Side chain changes in a minibinder for a putative dioxygenase

The target is a putative dioxygenase: MFSHVTVGVSDLARAGRFYDALLQPLGLRQRQTQPDGGPPSLCWVRAGTSLPRFFAYMPFNGRPPSPGNGAMVAFLAETSEQVDQAHAAGLAAGGSDEGAPGPRERYGPGYYGAYLRDPDGNKLHVVHRSGPAAAG

The starting minibinder is: MTLEEELKALGADANLIKAVRAVPATYERRKSLGMPPASRESRQFIFAILAAQAKEQGIDRRQFDRLLERFVPQ

The two are predicted to dock like this:
Amino acid sequence: MFSHVTVGVSDLARAGRFYDALLQPLGLRQRQTQPDGGPPSLCWVRAGTSLPRFFAYMPFNGRPPSPGNGAMVAFLAETSEQVDQAHAAGLAAGGSDEGAPGPRERYGPGYYGAYLRDPDGNKLHVVHRSGPAAAG
Amino acid sequence: MTLEEELKALGADANLIKAVRAVPATYERRKSLGMPPASRESRQFIFAILAAQAKEQGIDRRQFDRLLERFVPQ
């Protein structure tokens, strides 16, 4: 489905610490990127795979990142415990709490998720889907 | 002393305190909703993540682990 998804960040080392912590419980690991003449970036993939990729990058135009209102990247967790783990790790690494882990009644049974913002204010979701939510 | 007060005394920054406080709240929420308790493996994984952050802040690992054992359900 996706080749990759990218978010803008203002401090690559800070973003690296945050996303390493957030994504480790989900089985994602940093992928070494090659210089391409564009802005500096970091990349994460599921261990043992090449795609899809998640990037944090310094905006191409050199200006500060601007989180889009209503934009959100949702990471899939294999268990509800991984949602708990990612939320705690993200908070410890400088994220903001935007919704504690739990069932999301609005989305029906089998939907368990948490929300955060990264240190630049990019909104993130971590979700486990089981039963009806996995089918839907 | 509260969990937050003890974490501050060990030198934990606001982010680490926020994260450690979130863990008991999450486990209590799972219990109140009738969900299965988090597995031992999952609890150990969270503790390892938090301990790594504490280590980066110069916090003694044994003191940190003992503190978590007192305040976070096993």
């Amino acid at each position: 489905m996706f080749s990759h998804v990218t978010v803008g960040v203002s401090d690559l080392a800070r973003a690296g610490r945050f996303y390493d912590a957030l994504l480790q419980p989900l089985g994602l690991r940093q992928r070494q990127t090659q210089p391409d003449g564009g802005p500096p970036s970091l990349c994460w993939v599921r261990a043992g795979t090449s795609l899809p990729r998640f990037f944090a990058y310094m905006p191409f135009n050199g200006r500060p990142p601007s989180p889009g209102n209503g934009a959100m990247v949702a990471f899939l967790a294999e268990t509800s415990e991984q949602v708990d783990q990612a939320h705690a790790a993200g908070l410890a690494a400088g994220g903001s709490d935007e919704g504690a882990p739990g069932p999301r009644e609005r989305y029906g049974p089998g939907y368990y998720g948490a929300y955060l913002r990264d240190p630049d204010g990019n909104k993130l979701h971590v979700v486990h889907r089981s039963g009806p939510a996995a089918a839907g | 002393m509260t969990l937050e007060e003890e974490l501050k005394a060990l030198g934990a920054d606001a982010n680490l305190i926020k994260a450690v406080r979130a863990v008991p709240a999450t486990y209590e929420r799972r219990k109140s909703l009738g969900m299965p308790p988090a597995s031992r493996e999952s609890r150990q994984f969270i503790f390892a993540i938090l301990a790594a952050q504490a280590k980066e802040q110069g916090i003694d690992r044994r003191q940190f682990d003992r503190l978590l054992e007192r305040f976070v359900p096993q």

All structures and binding outcomes here come from computed predictions rather than measurements.

Problem: What does F45Q, in the binder's third helix, do to the starting design?

Solution: It is predicted to boost binding, and this variant becomes the reference, the best design so far. Phenylalanine rests against target P25 and Q85, while glutamine keeps only Q85. Elsewhere, binder I49 meets target Q85, binder Q53 meets target A92, and binder R30 hydrogen-bonds to the backbone of target S80. The benefit may come from these surrounding adjustments.

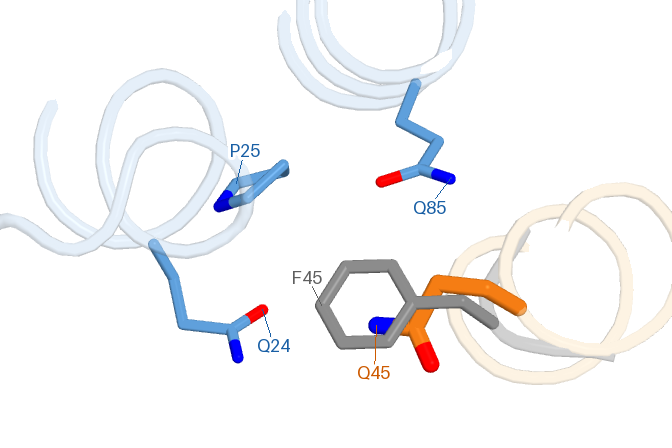
F45Q near target Q24, P25 and Q85, with the old side chain gray, the new one orange and target residues blue. The close-ups each come from a single predicted structure, whose polar contacts are dashed; the description keeps to bonds found in a majority of the models.

Problem: How does L50R, further along helix 3, fare?

Solution: Predicted affinity decreases sharply. Leucine only grazes target A92, yet with arginine the binder can no longer be placed reliably. A long, charged side chain probably fits poorly beside this alanine-rich target helix.

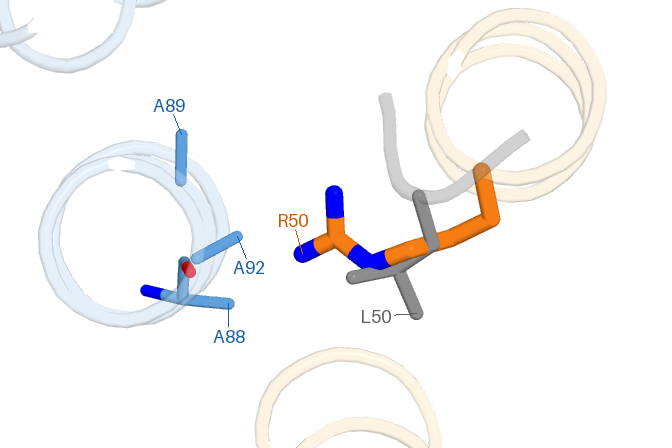
L50R with target A88, A89 and A92.

Problem: What happens with V23M+R29L+R30A+I46L, spanning helices 2 and 3?

Solution: The result is a large predicted loss. In the reference, binder R30 hydrogen-bonds to target S80 and Y112 and forms a salt bridge with D84. Binder I46 lies against target D84 and Q85, while binder V23 and R29 make only glancing contact. The variant yields no dependable complex, and no single mutation can be blamed.

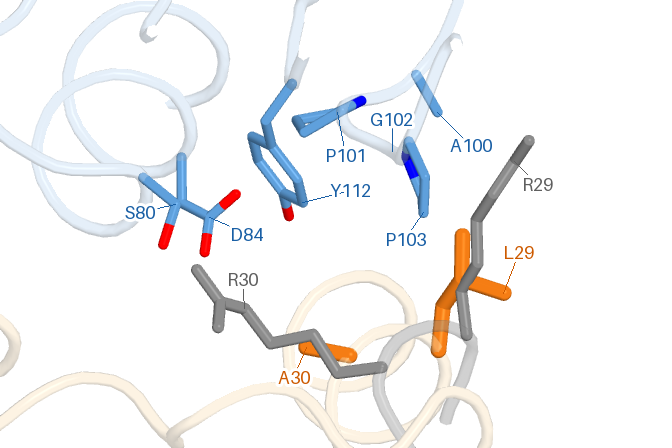
R30A and R29L near target S80, D84, A100 through P103, and Y112.

Problem: Does L16M, in helix 2, make a difference?

Solution: Predicted binding is essentially unchanged, so the reference stays. Flexible methionine settles against target A92, which leucine only brushes. Binder Q53 also gains hydrogen bonds to the target backbone at A89 and A93, showing that added contacts need not improve a design.

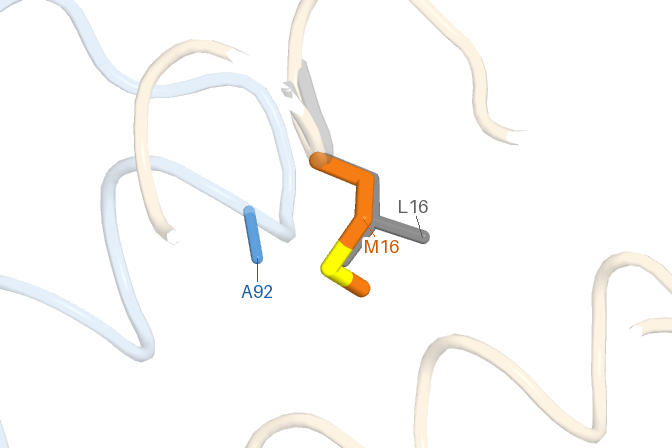
L16M beside target A92.

Problem: What follows from Q53F in helix 3?

Solution: It comes out ahead in the prediction and joins the reference. Glutamine contacts target A92, whereas phenylalanine covers A21, A92 and A93. Alanines offer small nonpolar surfaces, and a broad ring plausibly shields them from water better than a polar amide does.

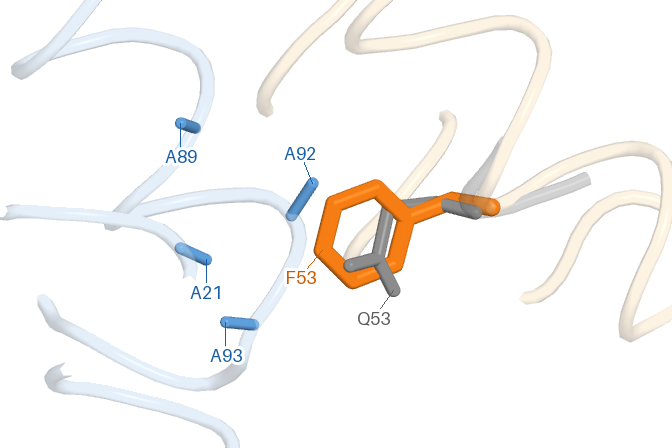
Q53F with target A21, A89, A92 and A93.

Problem: How does Y27I+R29K+R30Y+M35L, in helix 2 and the following loop, compare?

Solution: It falls far behind in the prediction. Binder Y30 hydrogen-bonds to target D84 and Y112, replacing arginine's salt bridge and its bonds to target S80. Binder I27 loses a faint contact with target D84, and binder L35 keeps target P103 but loses Y112. Binder K29 bonds to the backbone of target A100 but remains near the like-charged target R104. The bond from binder S42 to target Q85 also disappears, so several losses may add up.

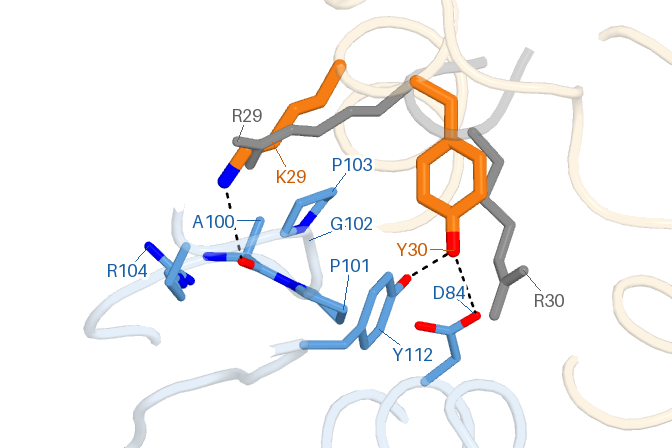
R30Y and R29K near target D84, A100 through R104, and Y112.

Problem: What is the effect of Q63A in helix 4?

Solution: The prediction stays level, and the mutation is not kept. Neither side chain has a lasting contact with the target, which likely explains the indifference.

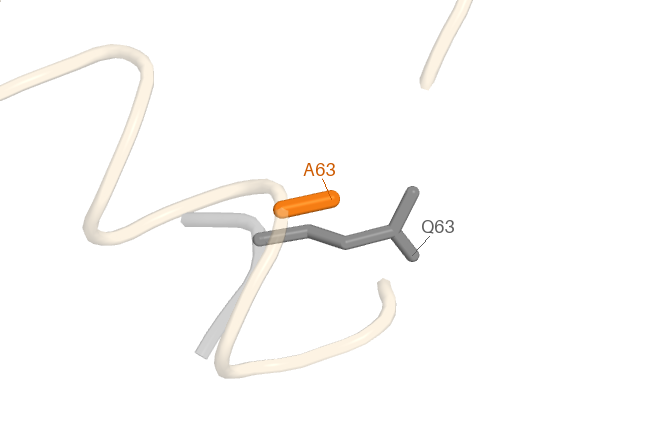
Q63A, with no target residue near enough to draw.

Problem: Where does V23L, in helix 2, leave the design?

Solution: Predicted affinity holds steady, and the reference stands. The longer leucine rests on target A88, which valine scarcely reaches. Other changes may cancel out: binder I46 gains target A89, for example, while binder M35 loses target P103.

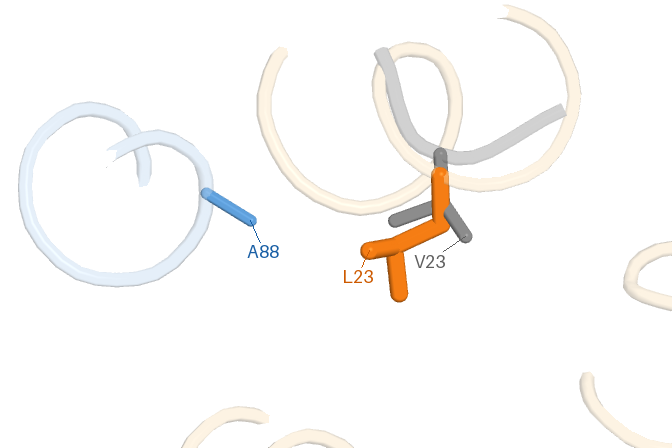
V23L beside target A88.

Problem: What about V23L+P24A+Q45F+F71R, spread across helices 2, 3 and 4?

Solution: This is a predicted gain, and all four mutations enter the reference. Binder L23 meets target A88, and the restored binder F45 spans target Q24, P25 and Q85. Binder positions 24 and 71 have no stable target contact before or after. The ring's wider coverage may help, but glutamine is preferred there in the first trial, so its value may depend on context. No mutation can take the credit alone.

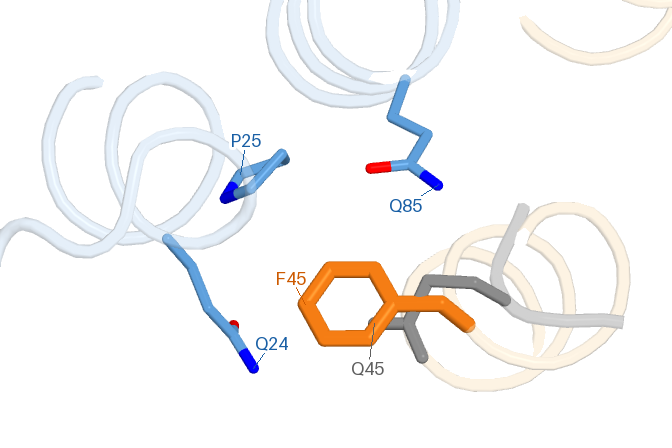
Q45F with target Q24, P25 and Q85.

Problem: How does the design respond to M35Y, in the loop between helices 2 and 3?

Solution: It roughly ties in the prediction, so methionine stays. Tyrosine keeps the contact with target Y112 and adds P103, while binder F53 loses touch with target R17. The loop seems to accept either a flexible chain or a ring.

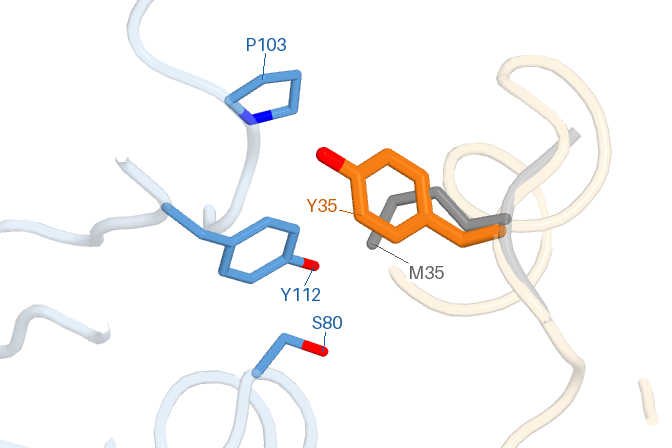
M35Y near target S80, P103 and Y112.

Problem: What does I46K do in helix 3?

Solution: It is predicted to diminish binding and is dropped. Isoleucine sits against target Q85, A88 and A89, but lysine only skims Q85, and binder S42 loses its hydrogen bonds to that same residue. A branched hydrocarbon appears to suit this patch better than a charged chain that prefers water.

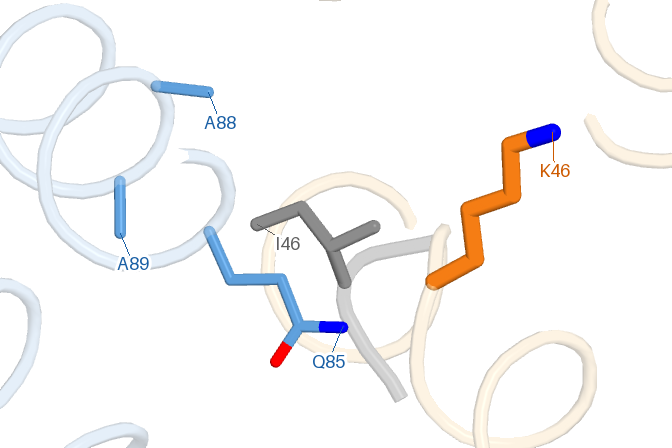
I46K with target Q85, A88 and A89.

Problem: Does F53L, in helix 3, change the outcome?

Solution: Predicted binding is about the same, and phenylalanine remains. Leucine holds on to target A92 but gives up R17, A21 and A93. The contacts do not explain the tie, though nonpolar character may matter more here than reach.

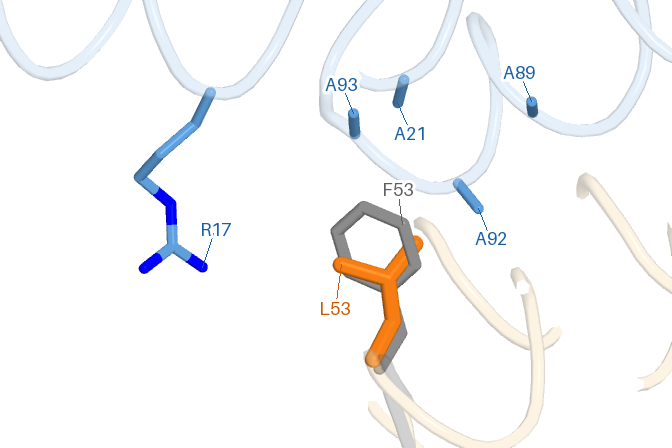
F53L near target R17, A21, A89, A92 and A93.

Problem: What comes of L50M in the same helix?

Solution: There is no clear predicted change, and leucine is retained. Its light contacts with target A88 and A92 vanish with methionine. Those contacts look dispensable, suggesting that the trouble with L50R comes from arginine's charge or bulk.

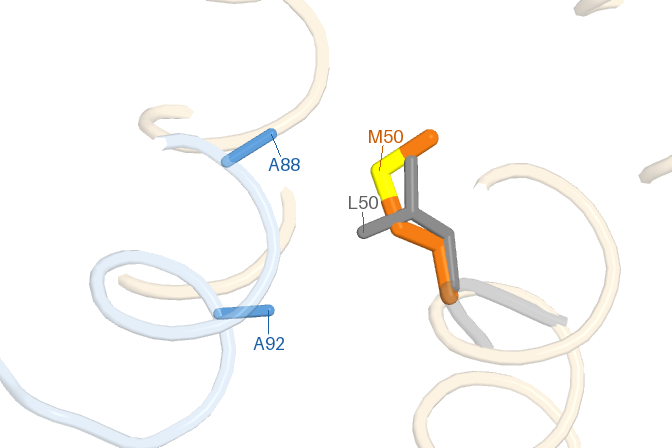
L50M with target A88 and A92.

Problem: How does K18R+F45L+I46K+I49R, in helices 2 and 3, turn out?

Solution: Predicted affinity decreases greatly. Binder R18 keeps the hydrogen bond to the backbone of target G95 but loses lysine's contact with target L91. Binder L45 has no steady partner, and binder K46 retains only target Q85. Binder R49 trades packing against target Q24 and P25 for a hydrogen bond to Q24. Lost nonpolar contact is a likely cause. I46K is unfavorable alone, but the other mutations' shares are unresolved.

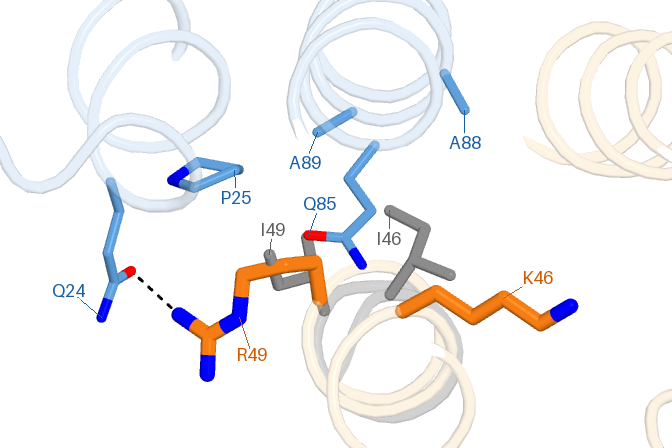
I49R and I46K near target Q24, P25, Q85, A88 and A89.

Problem: What does R30Y, in helix 2, do by itself?

Solution: It comes out about even in the prediction, so arginine stays. Tyrosine replaces the salt bridge to target D84 with a hydrogen bond and drops the bond to target S80. A neutral donor apparently suffices, making R30Y unlikely to be the sole cause of the large predicted loss in its earlier combination.

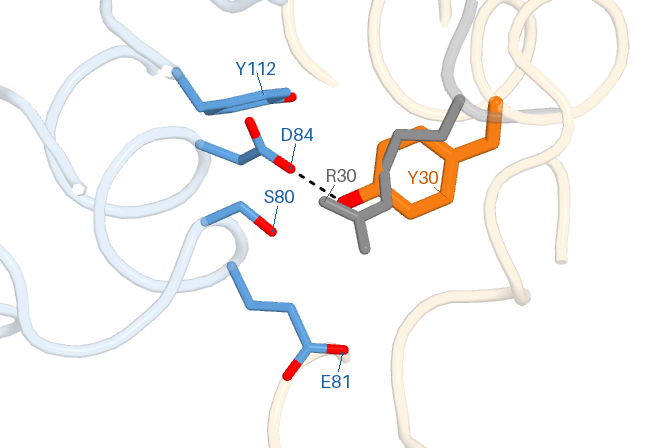
R30Y with target S80, E81, D84 and Y112.

Problem: How does T26V, also in helix 2, compare?

Solution: Predicted affinity hardly moves, and the reference is unchanged. Valine resembles threonine in shape and touches the same target residues, D84 and P101. Fit therefore seems to matter more than the hydroxyl group.

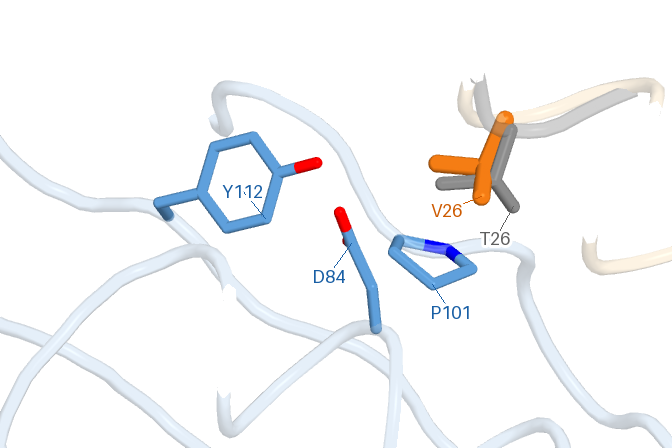
T26V near target D84, P101 and Y112.

The best design overall comes from the ninth trial. It differs from the start by V23L+P24A+Q53F+F71R, with position 45 back to phenylalanine, and comes out far ahead of it in the prediction, with a confidently modelled interface.

Its sequence is: MTLEEELKALGADANLIKAVRALAATYERRKSLGMPPASRESRQFIFAILAAFAKEQGIDRRQFDRLLERRVPQ

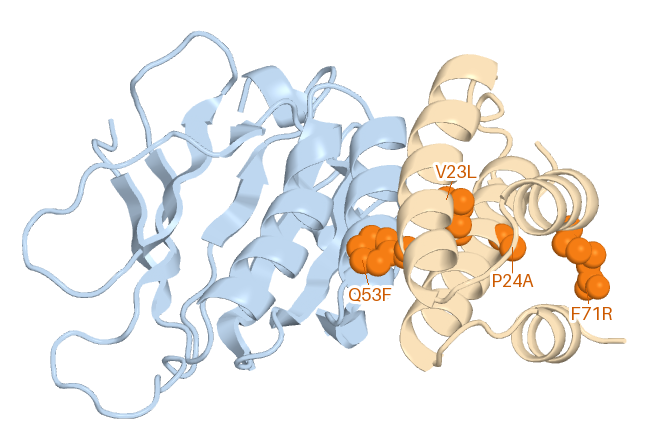
The whole final complex, with the target pale blue, the binder pale orange and side chains that differ from the start as orange spheres.

The predictions favor a binder that covers target A88, A89, L91, A92 and A93 with nonpolar side chains. The clearest evidence is for isoleucine at binder position 46 and phenylalanine or leucine at 53, with binder A19 and L23 lying on the same surface. Binder F45 and I49 extend the cover to target Q24 and P25, although glutamine can also serve at 45.

Around that patch, the favored design keeps hydrogen bonds from binder K18 to target G95 and from binder S42 to target Q85, plus a salt bridge from binder E56 to target R17. Binder position 30 can engage target D84 through arginine or tyrosine, 26 accepts threonine or valine, and 35 accepts methionine or tyrosine. The predictions argue against lysine at binder position 46, arginine at 50, and replacing binder R30 together with several nearby interface residues.